Designing a minibinder against bacterial mannose-1-phosphate guanylyltransferase

A tyrosine on a loop, flanked by a glycine and a cysteine, is the most distinctive residue of this site on bacterial mannose-1-phosphate guanylyltransferase. The binder facing it is a helical minibinder of 65 residues.

Target sequence: MIHNLMYIELKTGYCDDGPAWIGYVKTSKTKNTIYFNNHAFQKSIGNYSNYIDIENGDEYWISGLKKKESNRHWAGHGKIMIDQRAVKEYLTLINEQELPLHLFEIVKIEDTFPIERVHKLLNEKRA

Starting binder: GLSEREREAVAELIRILESRPIFLGFIARKAAYLGPNDPRVRETFEKGMRWFDEKLDEWIRRNLQ

Predicted complex (target, then binder):
């Protein structure tokens, strides 16, 4: 199973301080669906987002990791929740030795990918 | 000019005020996705509006004495 380390930000519109994560995503075989933390996303055209949660319509920004600046989509604030398993890989990617804990919170992220639930939902939307 | 504290307070107020129409855009797109009568649309709208009111009230308490 191939997992990519990515940045995931919920776009709430609340001063761009929505929750954000660095974690491992799973991509579907067709690459149309991204799974992360018990959610499933598909690409969506929006002014402030590039993905939508297919179950509840929440909009997200999902991207690769930035090496020299904040991963936040804009000038947003708040700590980024980084998967405890990803800390070493992330530090290597950005060429740093320590994770600045005023910018990050280390968390345990669930490897729950709702593949069956999403397949049922997509089949129900077929007419 | 303005002190650093005053600049930060003004920037925070601007962020609160400018984010409201962006939030309403997200609500409109959610309504288009789920249907306008889906209760999650109203719930998300009401939660966000309460959040803005609370943030503005907090800003006022901290900065207008």
């Amino acid at each position: 199973m191939i997992h990519n380390l990515m940045y995931i930000e919920l776009k709430t519109g609340y001063c761009d301080d929505g929750p954000a994560w660095i974690g491992y995503v799973k991509t579907s075989k067709t690459k149309n669906t991204i799974y992360f933390n018990n959610h499933a996303f598909q690409k969506s055209i929006g002014n402030y987002s590039n993905y939508i949660d297919i179950e509840n319509g929440d909009e997200y920004w999902i991207s690769g990791l930035k090496k020299k600046e904040s991963n936040r989509h804009w000038a947003g604030h708040g700590k980024i929740m980084i998967d405890q398993r990803a800390v070493k890989e992330y530090l290597t990617l950005i060429n740093e030795q320590e994770l600045p804990l005023h910018l990050f919170e280390i968390v345990k992220i669930e490897d729950t990918f709702p593949i069956e639930r999403v397949h049922k939902l997509l089949n129900e939307k077929r007419a | 000019g303005l002190s650093e504290r005053e600049r930060e307070a003004v920037a925070e107020l601007i962020r609160i005020l400018e984010s409201r129409p962006i939030f309403l855009g997200f609500i409109a797109r959610k309504a288009a996705y789920l249907g306008p009568n889906d209760p999650r649309v109203r719930e998300t709208f009401e939660k966000g509006m309460r959040w803005f009111d609370e943030k503005l009230d907090e800003w006022i308490r901290r900065n207008l004495q």

All structures and outcomes here come from computational prediction, not from laboratory measurement.

The tyrosine is the target's Tyr14, in a loop running from Lys11 to Asp16. A second target patch, Ile52 to Glu59, mixes isoleucines with acidic residues. The binder's first helix spans both, with support from its second. Each trial changes the best binder so far, called the incumbent.

Trial 1 changes serine 19 to glutamate, tyrosine 33 to alanine and arginine 40 to histidine. The old side chains hydrogen-bond to the target's backbone at Gly13, Ile54 and Glu55, respectively. Predicted affinity falls sharply, and the model cannot place the binder reliably. Losing anchors across the site is a plausible cause, though no single change can be blamed.

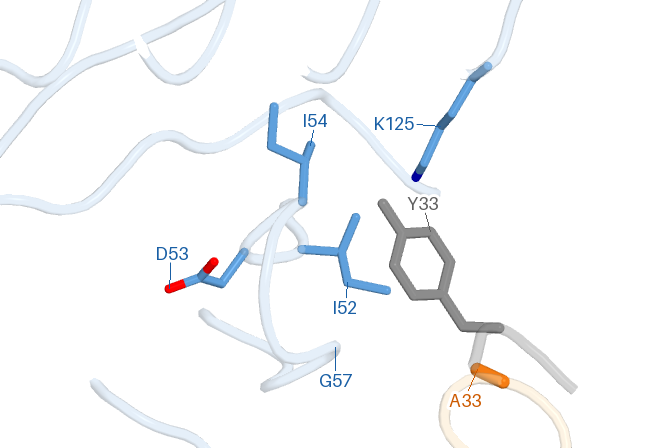
Tyrosine 33 to alanine, with the old side chain gray, the new one orange, and target residues including Ile52, Ile54 and Gly57 blue. Here and below, any dashes link polar atoms that lie close in one sampled model; a bond that most other predictions lack is treated as absent in the text.

Trial 2 changes only tyrosine 33 to phenylalanine. This first-helix tyrosine lies against the target's Ile52, Ile54 and Gly57, besides bonding to the Ile54 backbone. The change is predicted to be harmless, with no clear gain, so the incumbent stays. Phenylalanine keeps the packing and also touches the target's Asn56, suggesting that the ring matters more here than the hydroxyl.

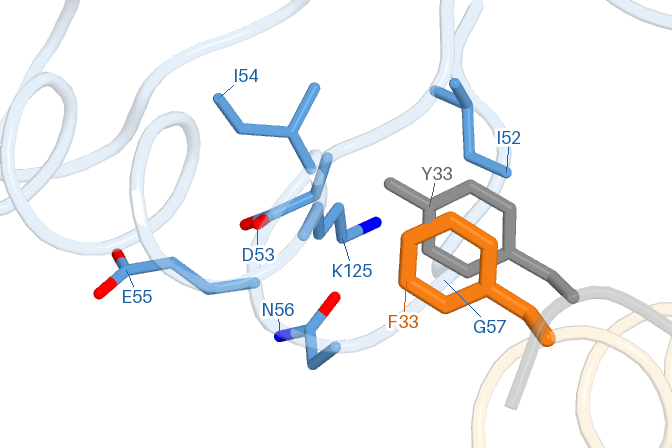
Tyrosine 33 to phenylalanine, beside the target's Ile52, Ile54, Asn56 and Gly57.

Trial 3 changes serine 19 to alanine, phenylalanine 26 to arginine and tyrosine 33 to arginine. Phe26 sits between the other two on the first helix, touching the target's Lys11, Thr12, Gly13, Tyr48 and Glu59. The variant comes out far behind in the prediction, with no dependable binding mode. Trading two interface rings for flexible, charged side chains may cost too much packing.

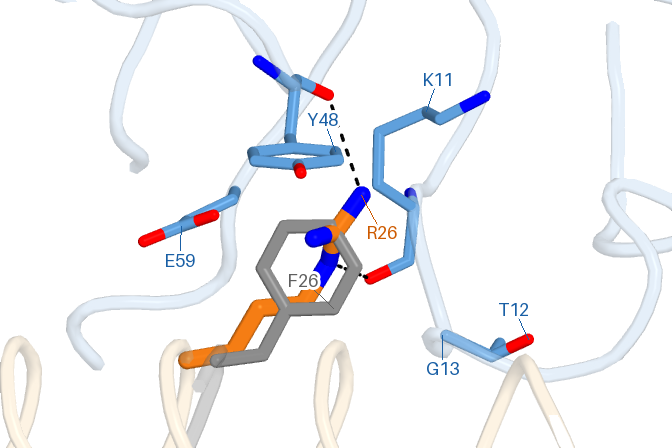
Phenylalanine 26 to arginine, among the target's Lys11, Thr12, Gly13, Tyr48 and Glu59.

Trial 4 changes tyrosine 33 to serine, tryptophan 51 to tyrosine and phenylalanine 52 to histidine. On the second helix, Trp51 rests against the target's Tyr14 and Cys15, while Phe52 has no consistent partner. The combination is predicted to weaken binding greatly, and its placement is uncertain. Serine is probably too small to cover the target isoleucines as Tyr33 does, although the other changes may contribute.

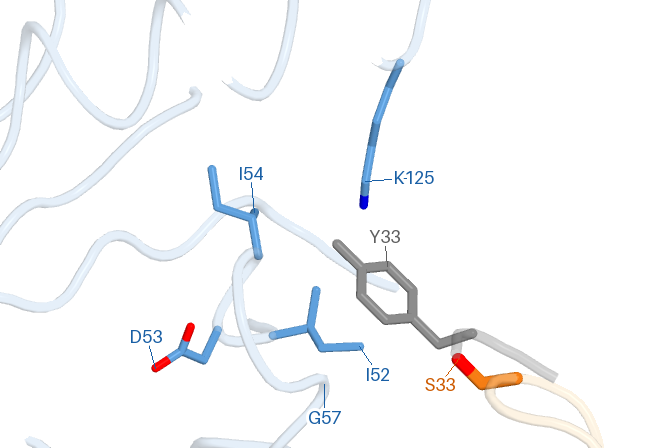
Tyrosine 33 to serine, near the target's Ile52, Ile54 and Gly57.

Trial 5 changes arginine 20 to leucine and lysine 47 to tyrosine. Arg20 makes no lasting target contact, and Lys47, on the second helix, only grazes the target's Tyr14. The pair is predicted to strengthen binding, and both changes enter the incumbent. Tyr47 now lies against Tyr14 and Leu20 has no regular partner, while the binder's Gly48 loses its backbone hydrogen bond to Tyr14. Aromatic packing could explain the gain, but neither change is tested alone.

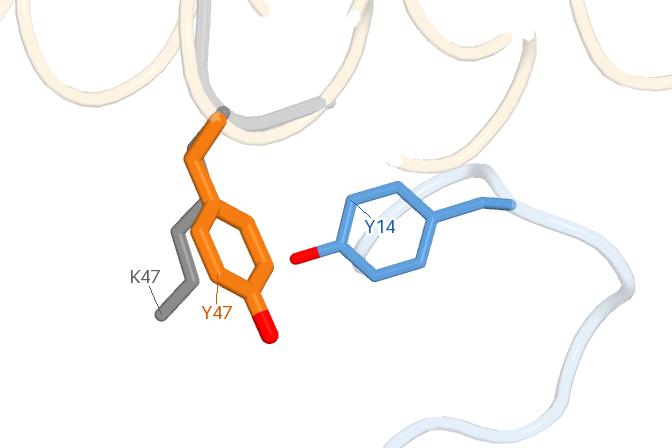
Lysine 47 to tyrosine, next to the target's Tyr14.

Trial 6 changes arginine 15 to leucine, phenylalanine 23 to isoleucine and tyrosine 33 to alanine. Arg15 brushes the target's Cys15 and Asp16, Phe23 covers its Gly13 and Tyr14, and Tyr33 now reaches its Lys125 as well as the isoleucines. The set is predicted to be very harmful and yields no trustworthy complex. Removing a ring from each patch is the likely problem.

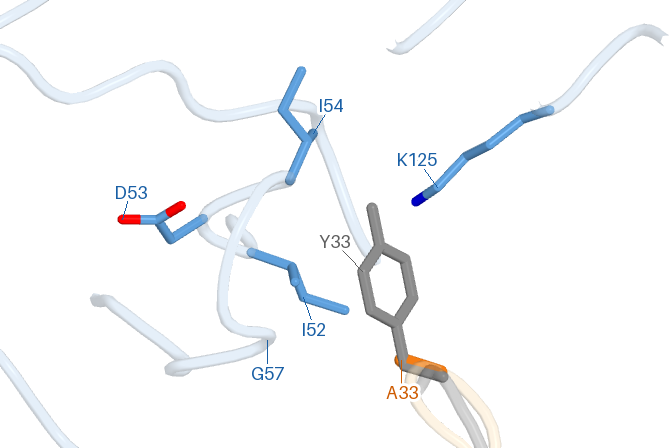
Tyrosine 33 to alanine, with the target's Ile52, Ile54 and Lys125.

Trial 7 changes phenylalanine 23 to aspartate, leucine 34 to glycine and phenylalanine 52 to tryptophan. In this incumbent both phenylalanines touch the target's Tyr14, and Leu34 touches its Asn56. Predicted affinity falls steeply, and the new contacts cannot be read reliably. Aspartate is probably a poor substitute for a packed ring, and glycine may loosen the helix.

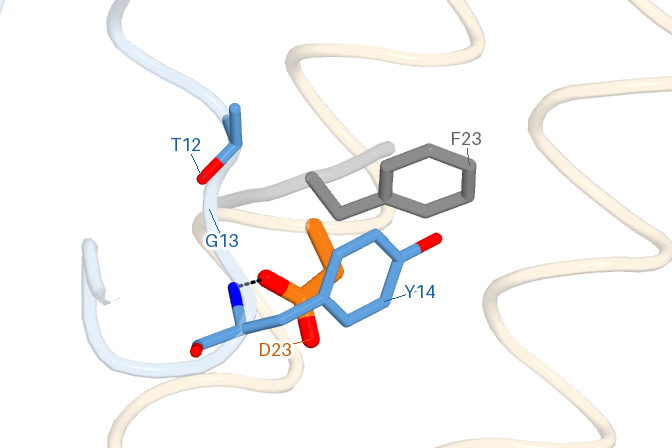
Phenylalanine 23 to aspartate, by the target's Thr12, Gly13 and Tyr14.

Trial 8 changes phenylalanine 26 to arginine and tyrosine 33 to arginine, replacing the ring between the target's loop and Tyr48 and the ring on its isoleucines. The variant is predicted to bind much more weakly and finds no settled position. This echoes trial 3 with the binder's Ser19 intact, so these two changes together seem sufficient for the damage.

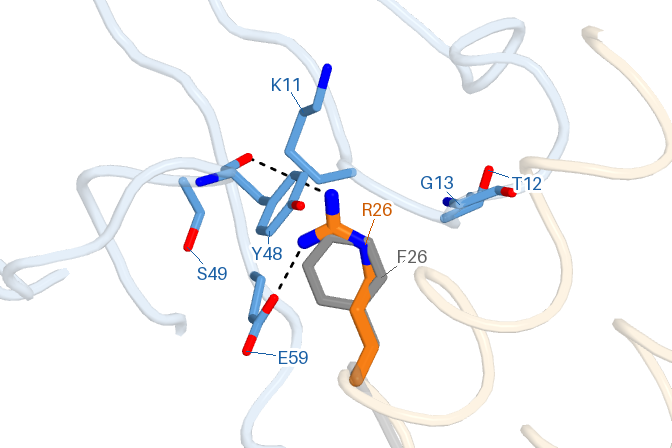
Phenylalanine 26 to arginine, near the target's Lys11, Thr12, Tyr48 and Glu59.

Trial 9 changes phenylalanine 23 to glutamine and leucine 34 to aspartate. Phe23 lies over the target's Gly13 and Tyr14, and Leu34 against its Asn56. The pair comes out far behind in the prediction, without a credible arrangement. As in trial 7, one or both positions may need nonpolar bulk, and aspartate could also be repelled by the acidic patch.

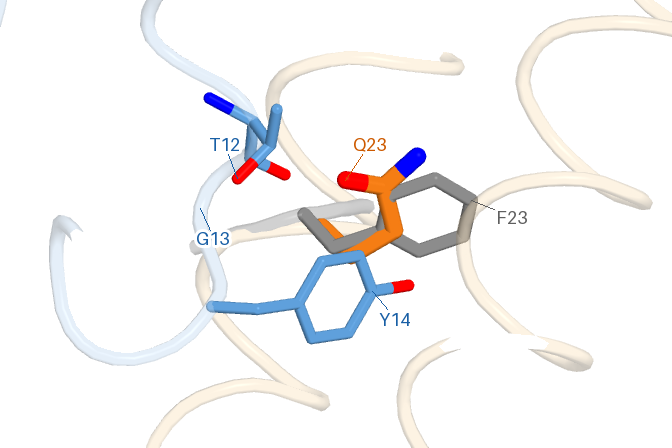
Phenylalanine 23 to glutamine, beside the target's Thr12, Gly13 and Tyr14.

Trial 10 changes arginine 15 to leucine and serine 19 to isoleucine. Arg15 is at the fringe of the interface, whereas Ser19 now touches the target's Tyr14 and hydrogen-bonds to its Cys15 backbone. The changes are predicted to weaken binding severely, leaving the geometry unresolved. A bulky, branched residue at position 19 may crowd the loop, though the loss of Arg15 could also matter.

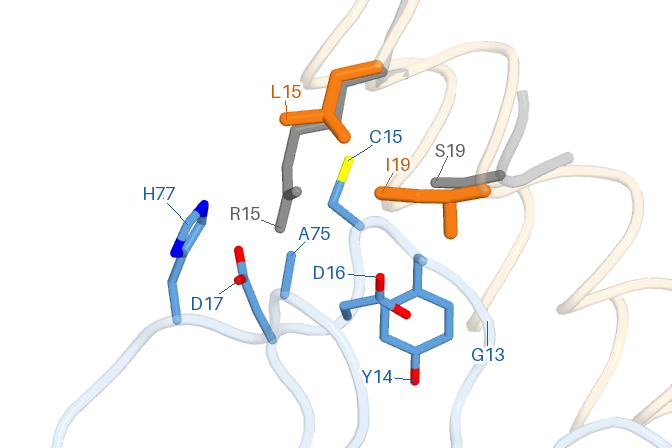
Serine 19 to isoleucine and arginine 15 to leucine, overlaid on the earlier design's pose near the target's Tyr14, Cys15 and Asp16.

Trial 11 changes arginine 29 to valine and lysine 30 to arginine. Arg29 forms a salt bridge with the target's Glu59, while Lys30 pairs with its Asp58 and bonds to its Asn56 backbone. Predicted affinity falls a long way, and no reliable complex emerges. Valine cannot make a salt bridge, which is the simplest explanation, but arginine may also fit poorly in the lysine's place.

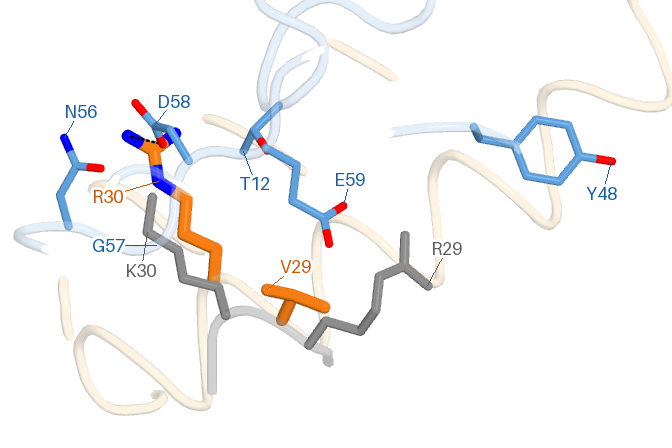
Arginine 29 to valine and lysine 30 to arginine, with the target's Asn56, Asp58 and Glu59.

Trial 12 changes arginine 40 to tryptophan. The arginine reaches from the second helix to hydrogen-bond with the backbone of the target's Glu55. This single change is predicted to be very harmful. With no dependable structure, the cause could be the lost bond, the lost positive charge near an acidic surface, or the bulk of the ring.

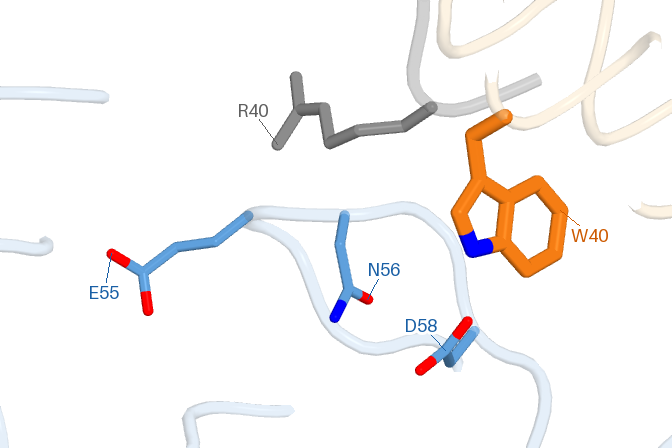
Arginine 40 to tryptophan, near the target's Glu55, Asn56 and Asp58.

Trial 13 changes serine 19 to leucine, phenylalanine 23 to serine and arginine 29 to isoleucine. The first two touch the target's Tyr14, and the third pairs with its Glu59. The variant is predicted to bind far more weakly and cannot be placed with confidence. Crowding, lost packing and a missing salt bridge are all possible reasons.

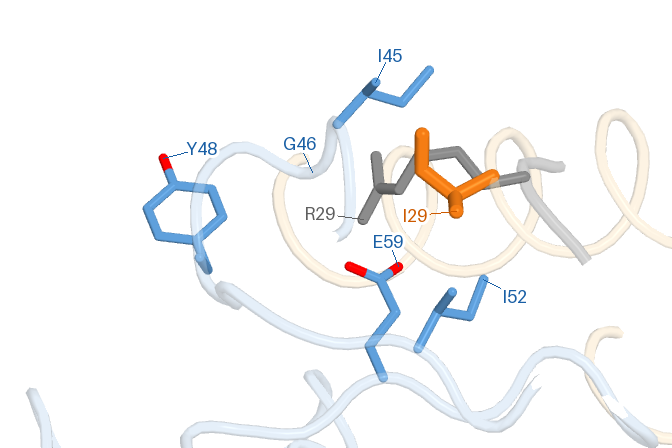
Arginine 29 to isoleucine, with the target's Tyr48, Ile52 and Glu59.

Trial 14 changes tryptophan 51 to glutamate, replacing a large ring that leans on the target's Tyr14 and Cys15. Predicted affinity rises, and Glu51 joins the incumbent. It still touches Tyr14, and the binder's Ile16 and Leu20 gain backbone hydrogen bonds to that tyrosine. The binder's Ser19 gains contact with the target's Cys15, while Tyr47 leaves Tyr14 and Phe26 leaves Gly13. Removing the tryptophan may let the target's tyrosine settle closer to the first helix.

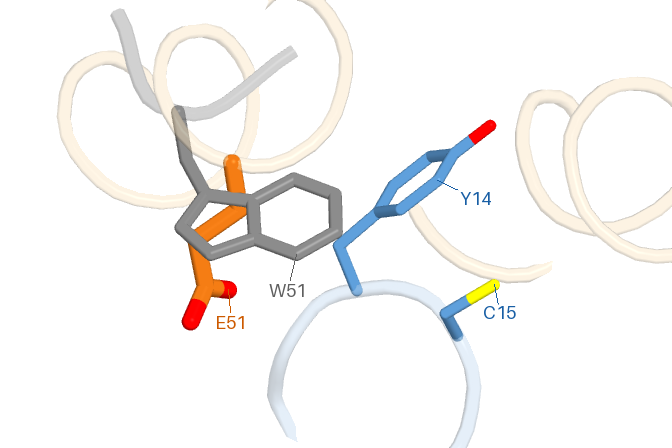
Tryptophan 51 to glutamate, beside the target's Tyr14 and Cys15.

Trial 15 changes phenylalanine 26 to arginine and tyrosine 33 to phenylalanine. Phe26 touches the target's Lys11, Thr12, Tyr48 and Glu59, and Tyr33 now hydrogen-bonds to its Lys125 as well as its Ile54 backbone. The pair is predicted to weaken binding greatly. Arg26 bonds to the target's loop backbone and pairs with its Asp16, but leaves Tyr48 and sits near the positive Lys11. Both hydrogen bonds at binder position 33 disappear, as does the one from Arg40. These costs may outweigh the new polar contacts.

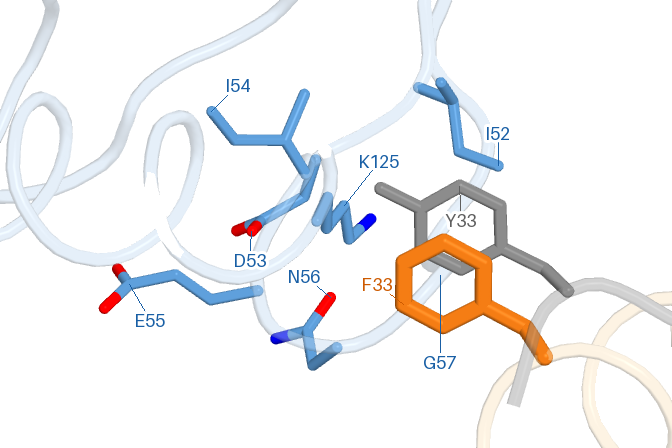
Tyrosine 33 to phenylalanine, with the target's Ile52, Ile54, Asn56 and Lys125.

Trial 16 changes serine 19 to alanine, leucine 20 to phenylalanine and phenylalanine 26 to arginine. Ser19 and Leu20 both touch the target's Tyr14, and Phe26 spans from its loop to Tyr48. The variant comes out far behind in the prediction. Ala19 and Phe20 retain contact with Tyr14, while Arg26 bonds to the loop backbone and pairs with the target's Glu59. Lost packing against Tyr48 and Cys15 may contribute, but the contacts do not clearly explain so large a drop.

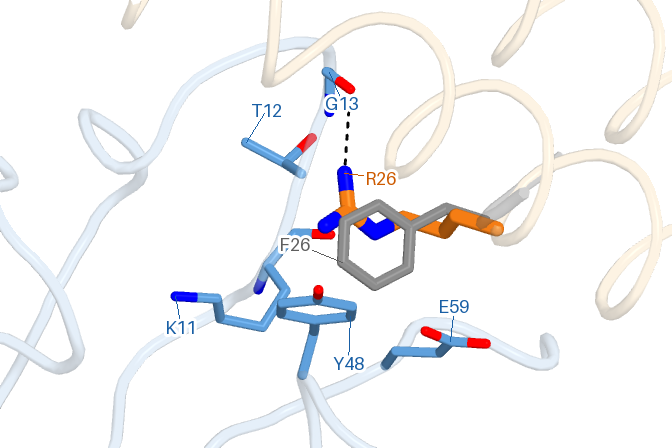
Phenylalanine 26 to arginine, beside the target's Lys11, Gly13, Tyr48 and Glu59.

Trial 17 changes serine 19 to alanine, isoleucine 22 to arginine and phenylalanine 26 to arginine. Ile22, a helical turn from each of the others, rests on the target's Tyr48 and Trp74. The set is predicted to be harmless but no better, so the incumbent stays. Arg22 keeps both aromatic contacts, and Arg26 pairs with the target's Asp16 and bonds to its Gly13 backbone. Arg22 may help accommodate Arg26, although this variant also differs from trial 16 in keeping Leu20.

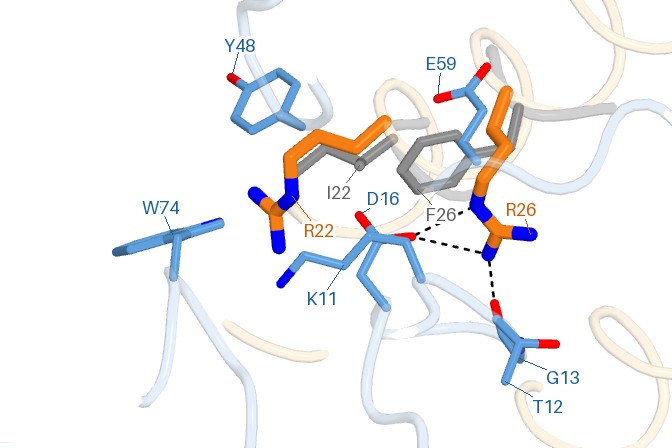
Isoleucine 22 to arginine and phenylalanine 26 to arginine, with the target's Gly13, Asp16, Tyr48 and Trp74.

Trial 18 changes isoleucine 22 to arginine, phenylalanine 26 to arginine and threonine 44 to glutamate. Ile22 and Phe26 share the target's Tyr48, while Thr44, on the second helix, only skims its Thr12. The variant is predicted to bind more tightly and becomes the incumbent. Both arginines form salt bridges with the target's Asp16 and bond to its backbone, Arg22 at Tyr14 and Arg26 at Lys11 and Gly13. Glu44 hydrogen-bonds to the target's Thr12 and the backbone of its Gly13. This polar network probably repays the lost ring. Glu44 cannot take sole credit, since the variant also differs from trial 17 in keeping Ser19.

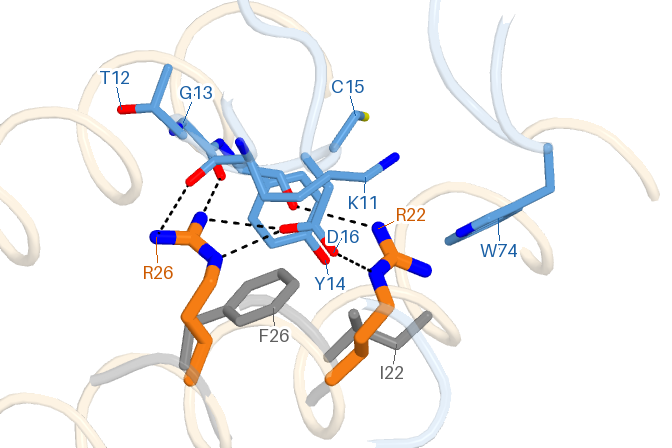
Isoleucine 22 to arginine and phenylalanine 26 to arginine, with the target's Lys11 through Asp16 and Trp74.

The best design overall is the one from trial 18, which is predicted to bind far more tightly than the start. It carries Leu20 and Tyr47 from trial 5, Glu51 from trial 14, and Arg22, Arg26 and Glu44.

Final binder: GLSEREREAVAELIRILESLPRFLGRIARKAAYLGPNDPRVREEFEYGMREFDEKLDEWIRRNLQ

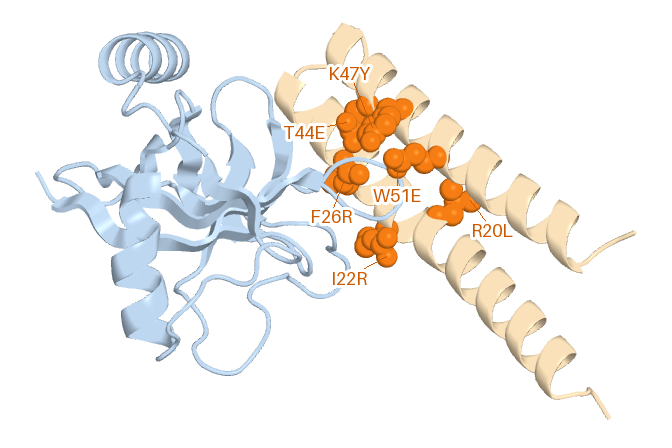
The whole final complex, with the target pale blue, the binder pale orange and the side chains that differ from the start as orange spheres.

The predictions favor a binder that surrounds the target's Tyr14 and hydrogen-bonds to its loop. On the binder, that means a small residue at 19, leucine at 20, phenylalanines at 23 and 52, tyrosine at 47, and glutamate in preference to tryptophan at 51. Arginines at 22 and 26 and glutamate at 44 are favored as a set, engaging the target's Asp16, Thr12 and loop backbone. At the other patch, the predictions favor an aromatic ring at binder position 33 over the target's isoleucines, leucine at 34, and positive side chains at 29, 30 and 40 facing the acidic stretch.

The predictions disfavor tryptophan at binder position 40, and every variant with Arg26 that lacks Arg22. They also disfavor bulk at 19, loss of the ring at 23 or 33, glycine or aspartate at 34, and a nonpolar residue at 29, though these lessons come from combined changes and are less certain for any one position.